Reshaping a minibinder against a SAF domain-containing protein

The binder covers a largely water-repelling surface on its target, a SAF domain-containing protein from Nitrospirota. A helix rich in alanine, leucine and isoleucine runs through the site, bordered by short strands, a few charged side chains and the loop that ends the chain. The binder, a 63-residue miniprotein, lays two helices across it. Nothing here is measured in a laboratory: all structures and binding effects are computed predictions.

Target sequence: MSRSCWLPFVLLTIMSWVPPVWGDDDQVFFAVVSAVPKDKMGIPAKVLAEGAVSDLKLIPGDTVAGNPVWRTLEVCHALRIEGAKTAEGVKVLSARVLDASMLPMALQGYAGDCLIKKALEIAPLAD

Starting binder sequence: SEALYERMLRVYKAITKMFAKFFAAAEEEEEEEDEEERARRYAFFQKIVFKALLEVYEEYLNQ

Modelled complex:
């Protein structure tokens, strides 16, 4: 009866031996939110990664649902992201809204253009 | 013209409102904001306002 209890113990021992560095070495990404879909499962953004800006999706990690930044994301938000790049985008483990002037220069133009476009949509020419 | 002026004013107000909204929490929590950081933010704001108003003027000229 007690012999079957050692298998879970062995698995726990193996998991605790793995250095936490593997899961804790998040990369820092900077992004400008391009759109906010209703479900927020994949947020399109301009992302600066490895010296290049590309269109990637921001995918929420398990801890992000409790993050107020994620619940209140808006188009044109400038973000500092801790996460990992994947084949489909960036898995987000944490996010913080930045002042767009704090973005790397490669993204500041995109942030500015986003804000201008949004302002023109909010305040259209009178017909 | 009066229509152009009113459009520019609305665009300026929209940009000002978005800047206040996006950055208000950071300003309230960081009262020891670096003067250089504040100057950089203001310069970025001025650049965006100028660029937006220029686009409005160009739209007006294309009517």
């Amino acid at each position: 009866m007690s012999r079957s209890c050692w298998l879970p113990f062995v698995l726990l021992t193996i998991m605790s031996w793995v250095p936490p560095v593997w899961g804790d070495d998040d990369q820092v990404f900077f992004a400008v939110v391009s759109a906010v879909p209703k479900d927020k499962m994949g947020i399109p953004a301009k992302v600066l990664a490895e010296g290049a800006v590309s269109d990637l999706k921001l995918i929420p990690g398990d801890t992000v649902a409790g993050n107020p930044v994620w619940r209140t994301l808006e188009v044109c938000h400038a973000l500092r992201i801790e996460g990992a790049k994947t084949a489909e985008g960036v898995k987000v483990l944490s996010a913080r809204v930045l002042d767009a002037s704090m973005l790397p220069m490669a993204l500041q133009g995109y942030a500015g253009d986003c804000l201008i476009k949004k302002a023109l949509e909010i305040a259209p020419l009178a017909d | 013209s009066e229509a152009l002026y009113e459009r520019m004013l609305r665009v300026y107000k929209a940009i000002t409102k978005m800047f206040a909204k996006f950055f208000a929490a950071a300003e309230e929590e960081e009262e020891e904001e670096d003067e250089e950081e504040r100057a950089r933010r203001y310069a970025f704001f001025q650049k965006i306002v100028f660029k937006a108003l220029l686009e409005v003027y160009e739209e007006y000229l294309n009517q």

Each mutant is built on the parent sequence, meaning the best design so far, and compared with it. Changes are always in the binder, and residues numbered 74 or higher always belong to the target.

We begin with Arg41Lys/Ala52Val, in the binder's second helix. Arg41 forms a salt bridge with the target's Asp99, and Ala52 rests on Ile116. The mutant comes out behind in the prediction. Lysine keeps the bridge and valine adds Ala119, but the binder's Arg7 and Arg10 lose hydrogen bonds to the backbone of the target's end loop. The bulkier valine may nudge the binder out of position.

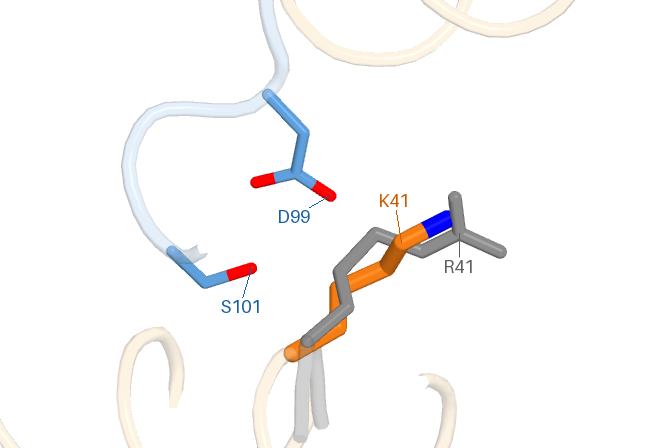
Arg41Lys near Asp99 and Ser101, with the old side chain in gray, the new one in orange and target residues in blue. Dashes in these pictures mark polar contacts in a single prediction; the text follows the consensus of the predictions, so the two can differ.

In Ile15Trp/Lys51Val, the original isoleucine touches Ala119, while the lysine pairs with Asp113 and lies along Ile116. The prediction puts this mutant behind. Tryptophan reaches Ile122 and hydrogen-bonds to the Ala119 backbone, but neighboring binder residues lose contacts, and valine cannot form the salt bridge. Either crowding or the missing charge could be responsible.

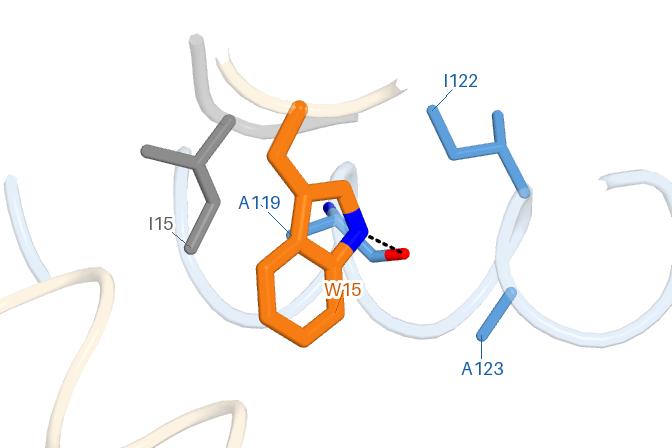
Ile15Trp with the target's Ala119, Ile122 and Ala123.

Arg7Gly/Ala14Lys alters the first helix. Arg7 hydrogen-bonds to the backbone of Leu120 and Ala123 and lies against the end loop, and Ala14 sits on Ala119. This pair also falls behind, and the model cannot place the binder reliably. Glycine has no side chain to hold the loop, and lysine may be too long for alanine's spot.

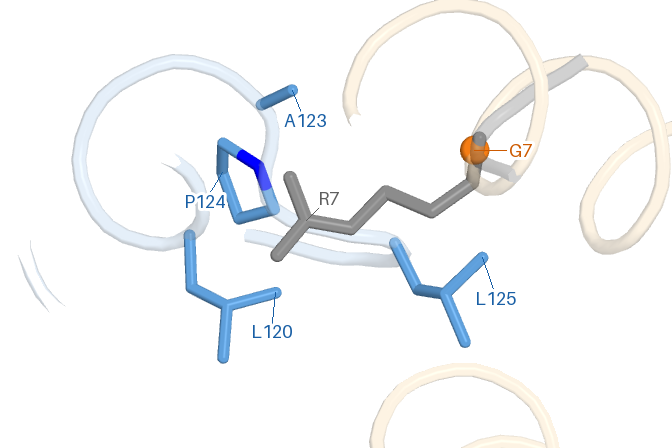
Arg7Gly with the target's Leu120, Ala123, Pro124 and Leu125.

Next is Phe44His/Glu59Trp. Phe44 lies against Ala100 and Ser101, whereas Glu59 has no lasting partner. In the prediction, the mutant trails the parent sequence. Histidine keeps both neighbors and tryptophan finds Leu125, but the hydrogen bonds to the end loop rearrange, and Arg10 loses its own. The more polar histidine may also suit this patch less well.

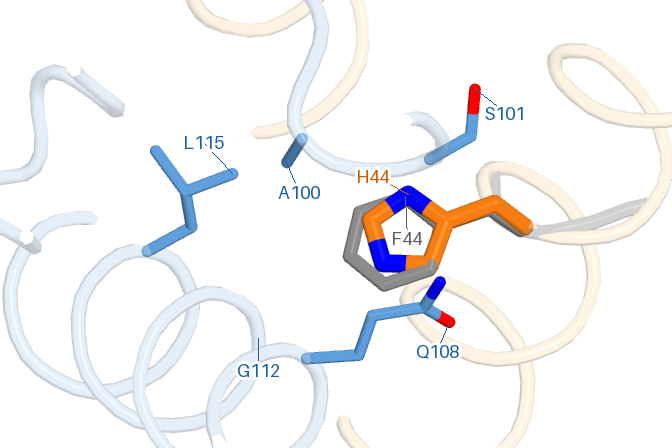
Phe44His among the target's Ala100, Ser101, Gln108, Gly112 and Leu115.

Lys21Arg/Ala25Leu replaces a lysine paired with the target's Glu74 and an alanine that makes no regular contact. It comes out ahead in the prediction and becomes the parent sequence. Arginine keeps the salt bridge, despite lying near the positive Lys118, and leucine reaches Val97. Arginine's broad charged tip and the added hydrophobic contact are both plausible contributors.

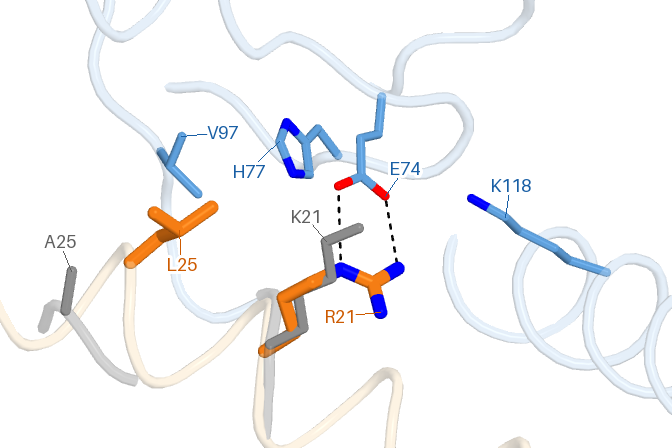
Lys21Arg and Ala25Leu with the target's Glu74, His77, Val97 and Lys118.

With Ile48Val/Glu59Gln, the residues at stake are an isoleucine touching Gly112 and Ile116 and the unpartnered Glu59. The prediction places the mutant ahead, so both changes are kept. Valine retains Ile116, and glutamine only grazes Leu120. The contacts offer little explanation, though a shorter side chain may let the helices sit closer.

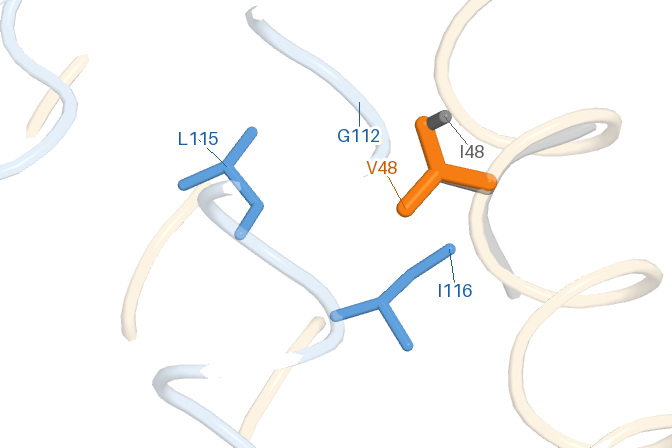
Ile48Val facing the target's Gly112, Leu115 and Ile116.

Arg10Val/Lys51Gln/Ala52Trp involves Arg10's hydrogen bond to the Pro124 backbone, Lys51's bridge to Asp113 and Ala52's contact with Ile116. The mutant lands far behind in the prediction, with no dependable binding position. It removes two polar anchors and puts a large ring in a small residue's place, and any of these could be the cause.

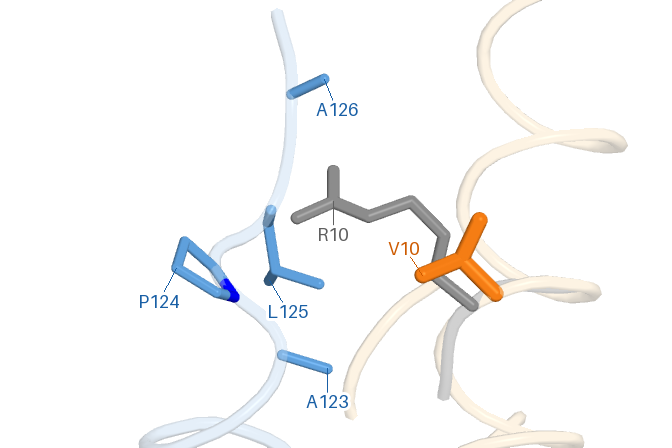
Arg10Val, laid onto the earlier design's pose, by the target's Ala123 through Ala126.

Met18Thr/Phe23Ala shrinks two side chains: Met18 touches Leu115, Lys118 and Ala119, and Phe23 leans on Asp99. This mutant comes out ahead and is the new parent sequence. Threonine keeps only Lys118, alanine hardly reaches Asp99, and Arg41 loses its salt bridge. However, the binder's Phe44 now also meets Ala111, Gly112 and Leu115, suggesting that less bulk lets this ring settle against the target helix.

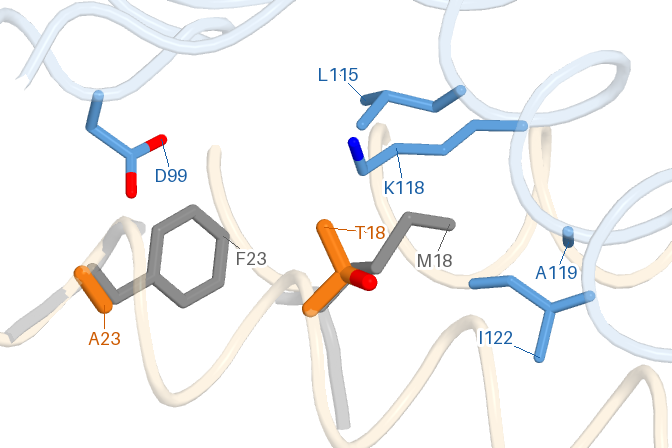
Met18Thr and Phe23Ala with the target's Asp99, Leu115, Lys118, Ala119 and Ile122.

Consider Phe22Asp/Glu37Gln. Phe22 nestles among Glu74, Cys76, His77 and Leu115, and Glu37 touches Met102. The predicted result is behind the parent sequence. Glutamine still meets Met102, but aspartate holds on to none of the ring's partners. A short, negative side chain is probably a poor filler for a partly hydrophobic site beside Glu74.

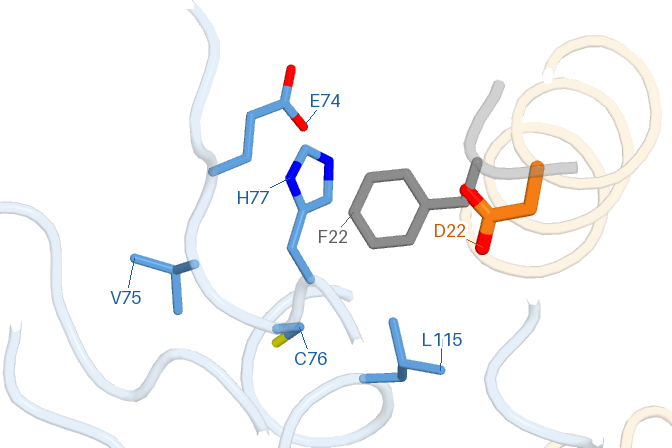
Phe22Asp with the target's Glu74, Val75, Cys76, His77 and Leu115.

In Arg10Asp/Phe19Asp/Arg41Met, the old residues contact the Pro124 backbone, Leu115 and Asp99, respectively. The prediction leaves this mutant far behind. The binder shifts, Asp10 only brushes Ala123, Asp19 loses Leu115, and the Arg21 bridge breaks, although methionine stays on Asp99. Aspartate can neither donate a hydrogen bond to a backbone carbonyl nor cover a leucine well, which may explain the shift.

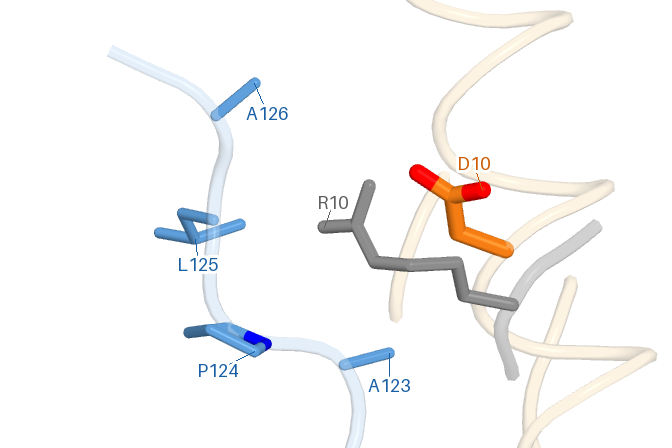
Arg10Asp beside the target's Ala123, Pro124, Leu125 and Ala126.

Arg21Gln/Glu29Tyr exchanges the arginine paired with Glu74 and a glutamate that has no stable contact. It comes out far behind in the prediction. Glutamine scarcely meets Glu74, tyrosine finds no partner, and the binder's Thr18 and Phe22 lose contacts nearby. The salt bridge seems to hold down this edge of the interface.

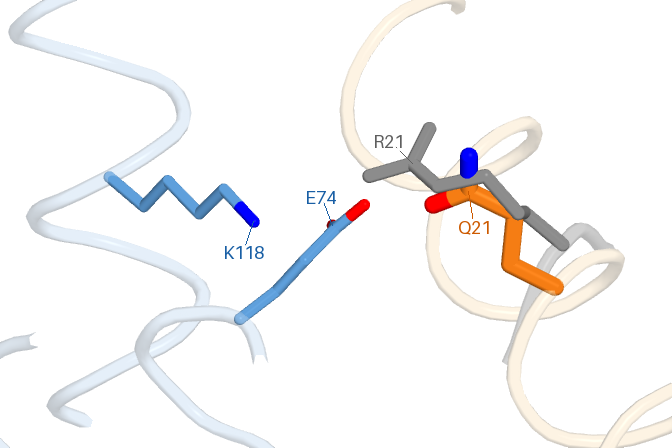
Arg21Gln with the target's Glu74 and Lys118.

Arg10Lys/Ile15Ala/Lys51His affects contacts with Pro124, with Ala119, and with Asp113 and Ile116, in that order. Here the prediction is far behind the parent sequence and yields no trustworthy placement. Lysine keeps the charge at position 10 but may not reproduce arginine's hydrogen bonding. Alanine also covers less surface, and histidine is mostly uncharged, so the blame cannot be assigned.

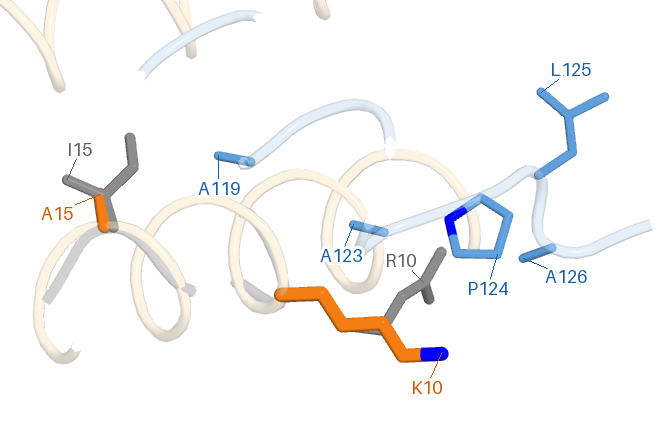
Arg10Lys and Ile15Ala, laid onto the earlier design's pose, near the target's Ala119 and Ala123 through Ala126.

Arg41Lys/Phe44Ser returns to Arg41, resting on Asp99, and Phe44, which now spans Ala100, Ser101, Gln108, Ala111, Gly112 and Leu115. The mutant finishes far behind in the prediction. Lysine stays on Asp99, but serine reaches only Ser101, probably leaving a gap where the ring lay.

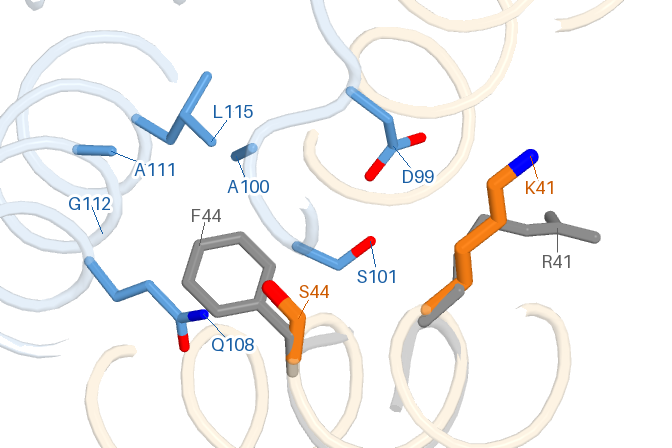
Phe44Ser and Arg41Lys with the target's Asp99, Ala100, Ser101, Ala111, Gly112 and Leu115.

Glu30Phe/Phe44Met replaces the same ring, along with a loop glutamate that at this stage has no steady partner. This one comes out behind. Phe30 makes no lasting contact, and methionine keeps Ala100, Ser101 and Ala111 but misses Gln108, Gly112 and Leu115. A flexible chain apparently covers this patch less well than a flat hydrophobic ring.

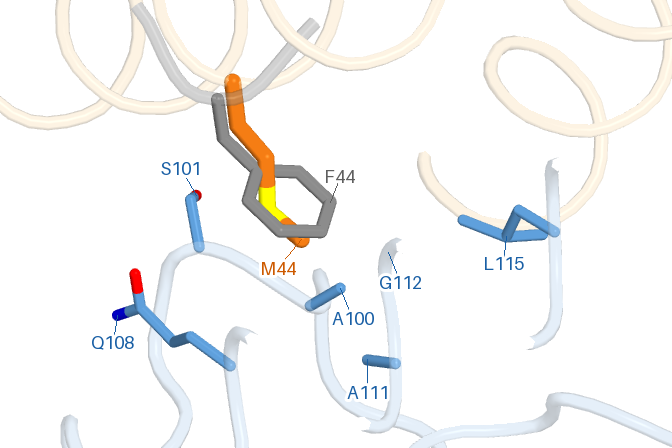
Phe44Met among the target's Ala100, Ser101, Gln108, Ala111, Gly112 and Leu115.

Arg21Lys/Val48Ile restores two starting residues. Arg21 pairs with Glu74, and Val48 only skims Gly112, Leu115 and Ile116. The prediction sets the mutant behind the parent sequence. Lysine keeps the bridge and isoleucine presses on Gly112 and Ile116, but Phe44 loses Ala111, Gly112 and Leu115. Extra bulk at position 48 may prop the ring away from the target helix.

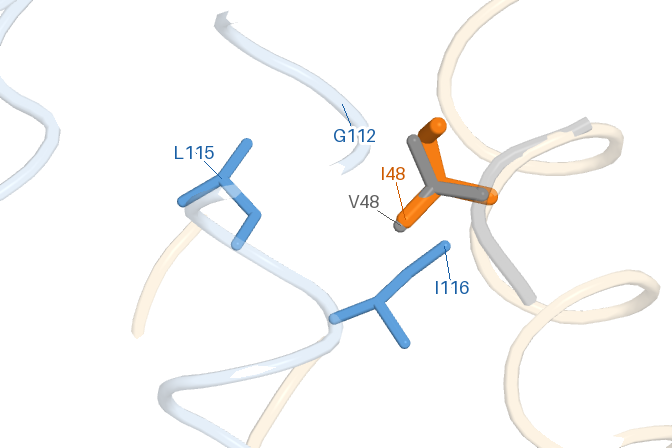
Val48Ile facing the target's Gly112, Leu115 and Ile116.

In Ile15Leu/Phe19Met/Glu30Phe, Ile15 starts on Ala119, Phe19 on Leu115, and Glu30 without a partner. The mutant comes out ahead in the prediction, and all three changes carry forward. Leucine touches Leu115 as well as Ala119, methionine keeps Leu115, and Val48 regains Ile116. Since Phe30 remains away from the target, a better hydrophobic fit around Leu115 is the likelier reason, though no change is tested alone.

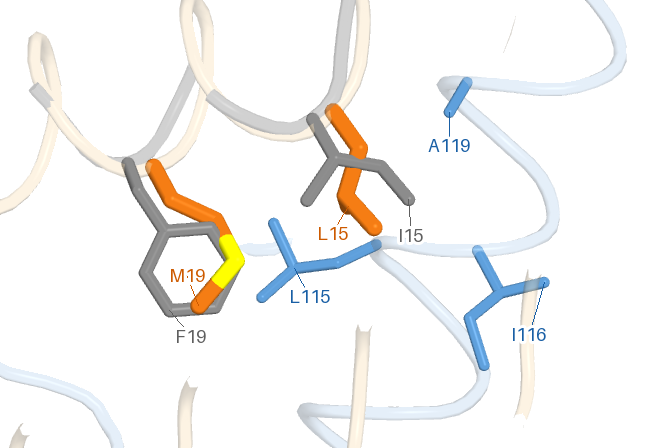
Ile15Leu and Phe19Met with the target's Leu115, Ile116 and Ala119.

Ala26Asn/Gln59Thr/Gln63Phe involves an alanine tucked against Val97, Leu98 and Asp99, and two glutamines that lightly touch Leu125, with Gln59 also near Leu120. It ends up behind in the prediction. Asparagine loses Val97, neither of the other new residues holds a contact, and Arg7 and Arg10 each lose a hydrogen bond to the end loop. Asparagine may be too large or polar here, or the glutamines may help steady that loop.

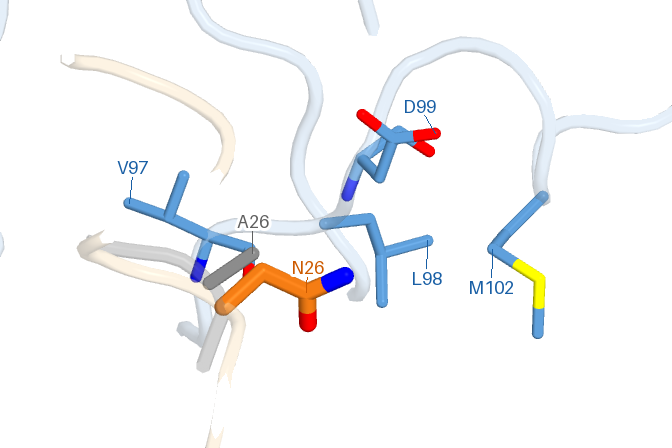
Ala26Asn with the target's Val97, Leu98, Asp99 and Met102.

The best design overall therefore carries Ile15Leu/Met18Thr/Phe19Met/Lys21Arg/Phe23Ala/Ala25Leu/Glu30Phe/Ile48Val/Glu59Gln. It comes out far ahead of the starting binder in the prediction, and its interface is modelled with confidence.

Final binder sequence: SEALYERMLRVYKALTKTMARFAALAEEEFEEEDEEERARRYAFFQKVVFKALLEVYEQYLNQ

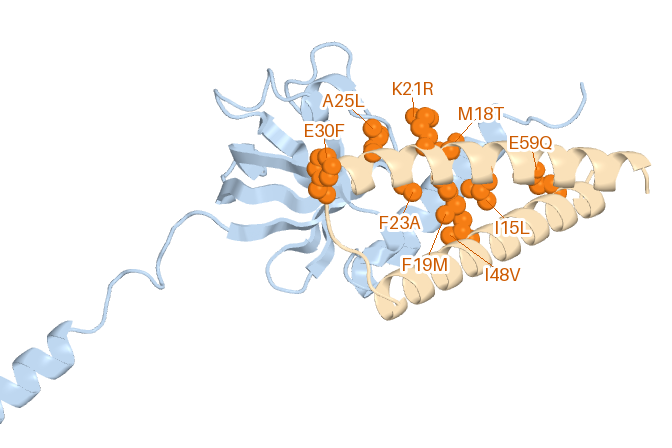
The whole final complex, with the target in pale blue, the binder in pale orange and side chains that differ from the start as orange spheres.

Because the changes come in groups, the preferences of single positions remain inferences. The predictions favor a closely fitted hydrophobic center: phenylalanine at binder positions 22 and 44, leucine and methionine at 15 and 19 around the target's Leu115, and compact residues at 14, 18, 23, 26, 48 and 52. Around it they favor positive anchors, with arginines at 7 and 10 holding the end loop's backbone, arginine at 21 paired with Glu74, and lysine at 51 paired with Asp113. The salt bridge to Asp99 appears dispensable. They disfavor replacing those anchors or either ring, putting aspartate against hydrophobic surface, and adding bulk opposite the target's Gly112, Ile116 and Ala119, where a new contact may cost better ones nearby.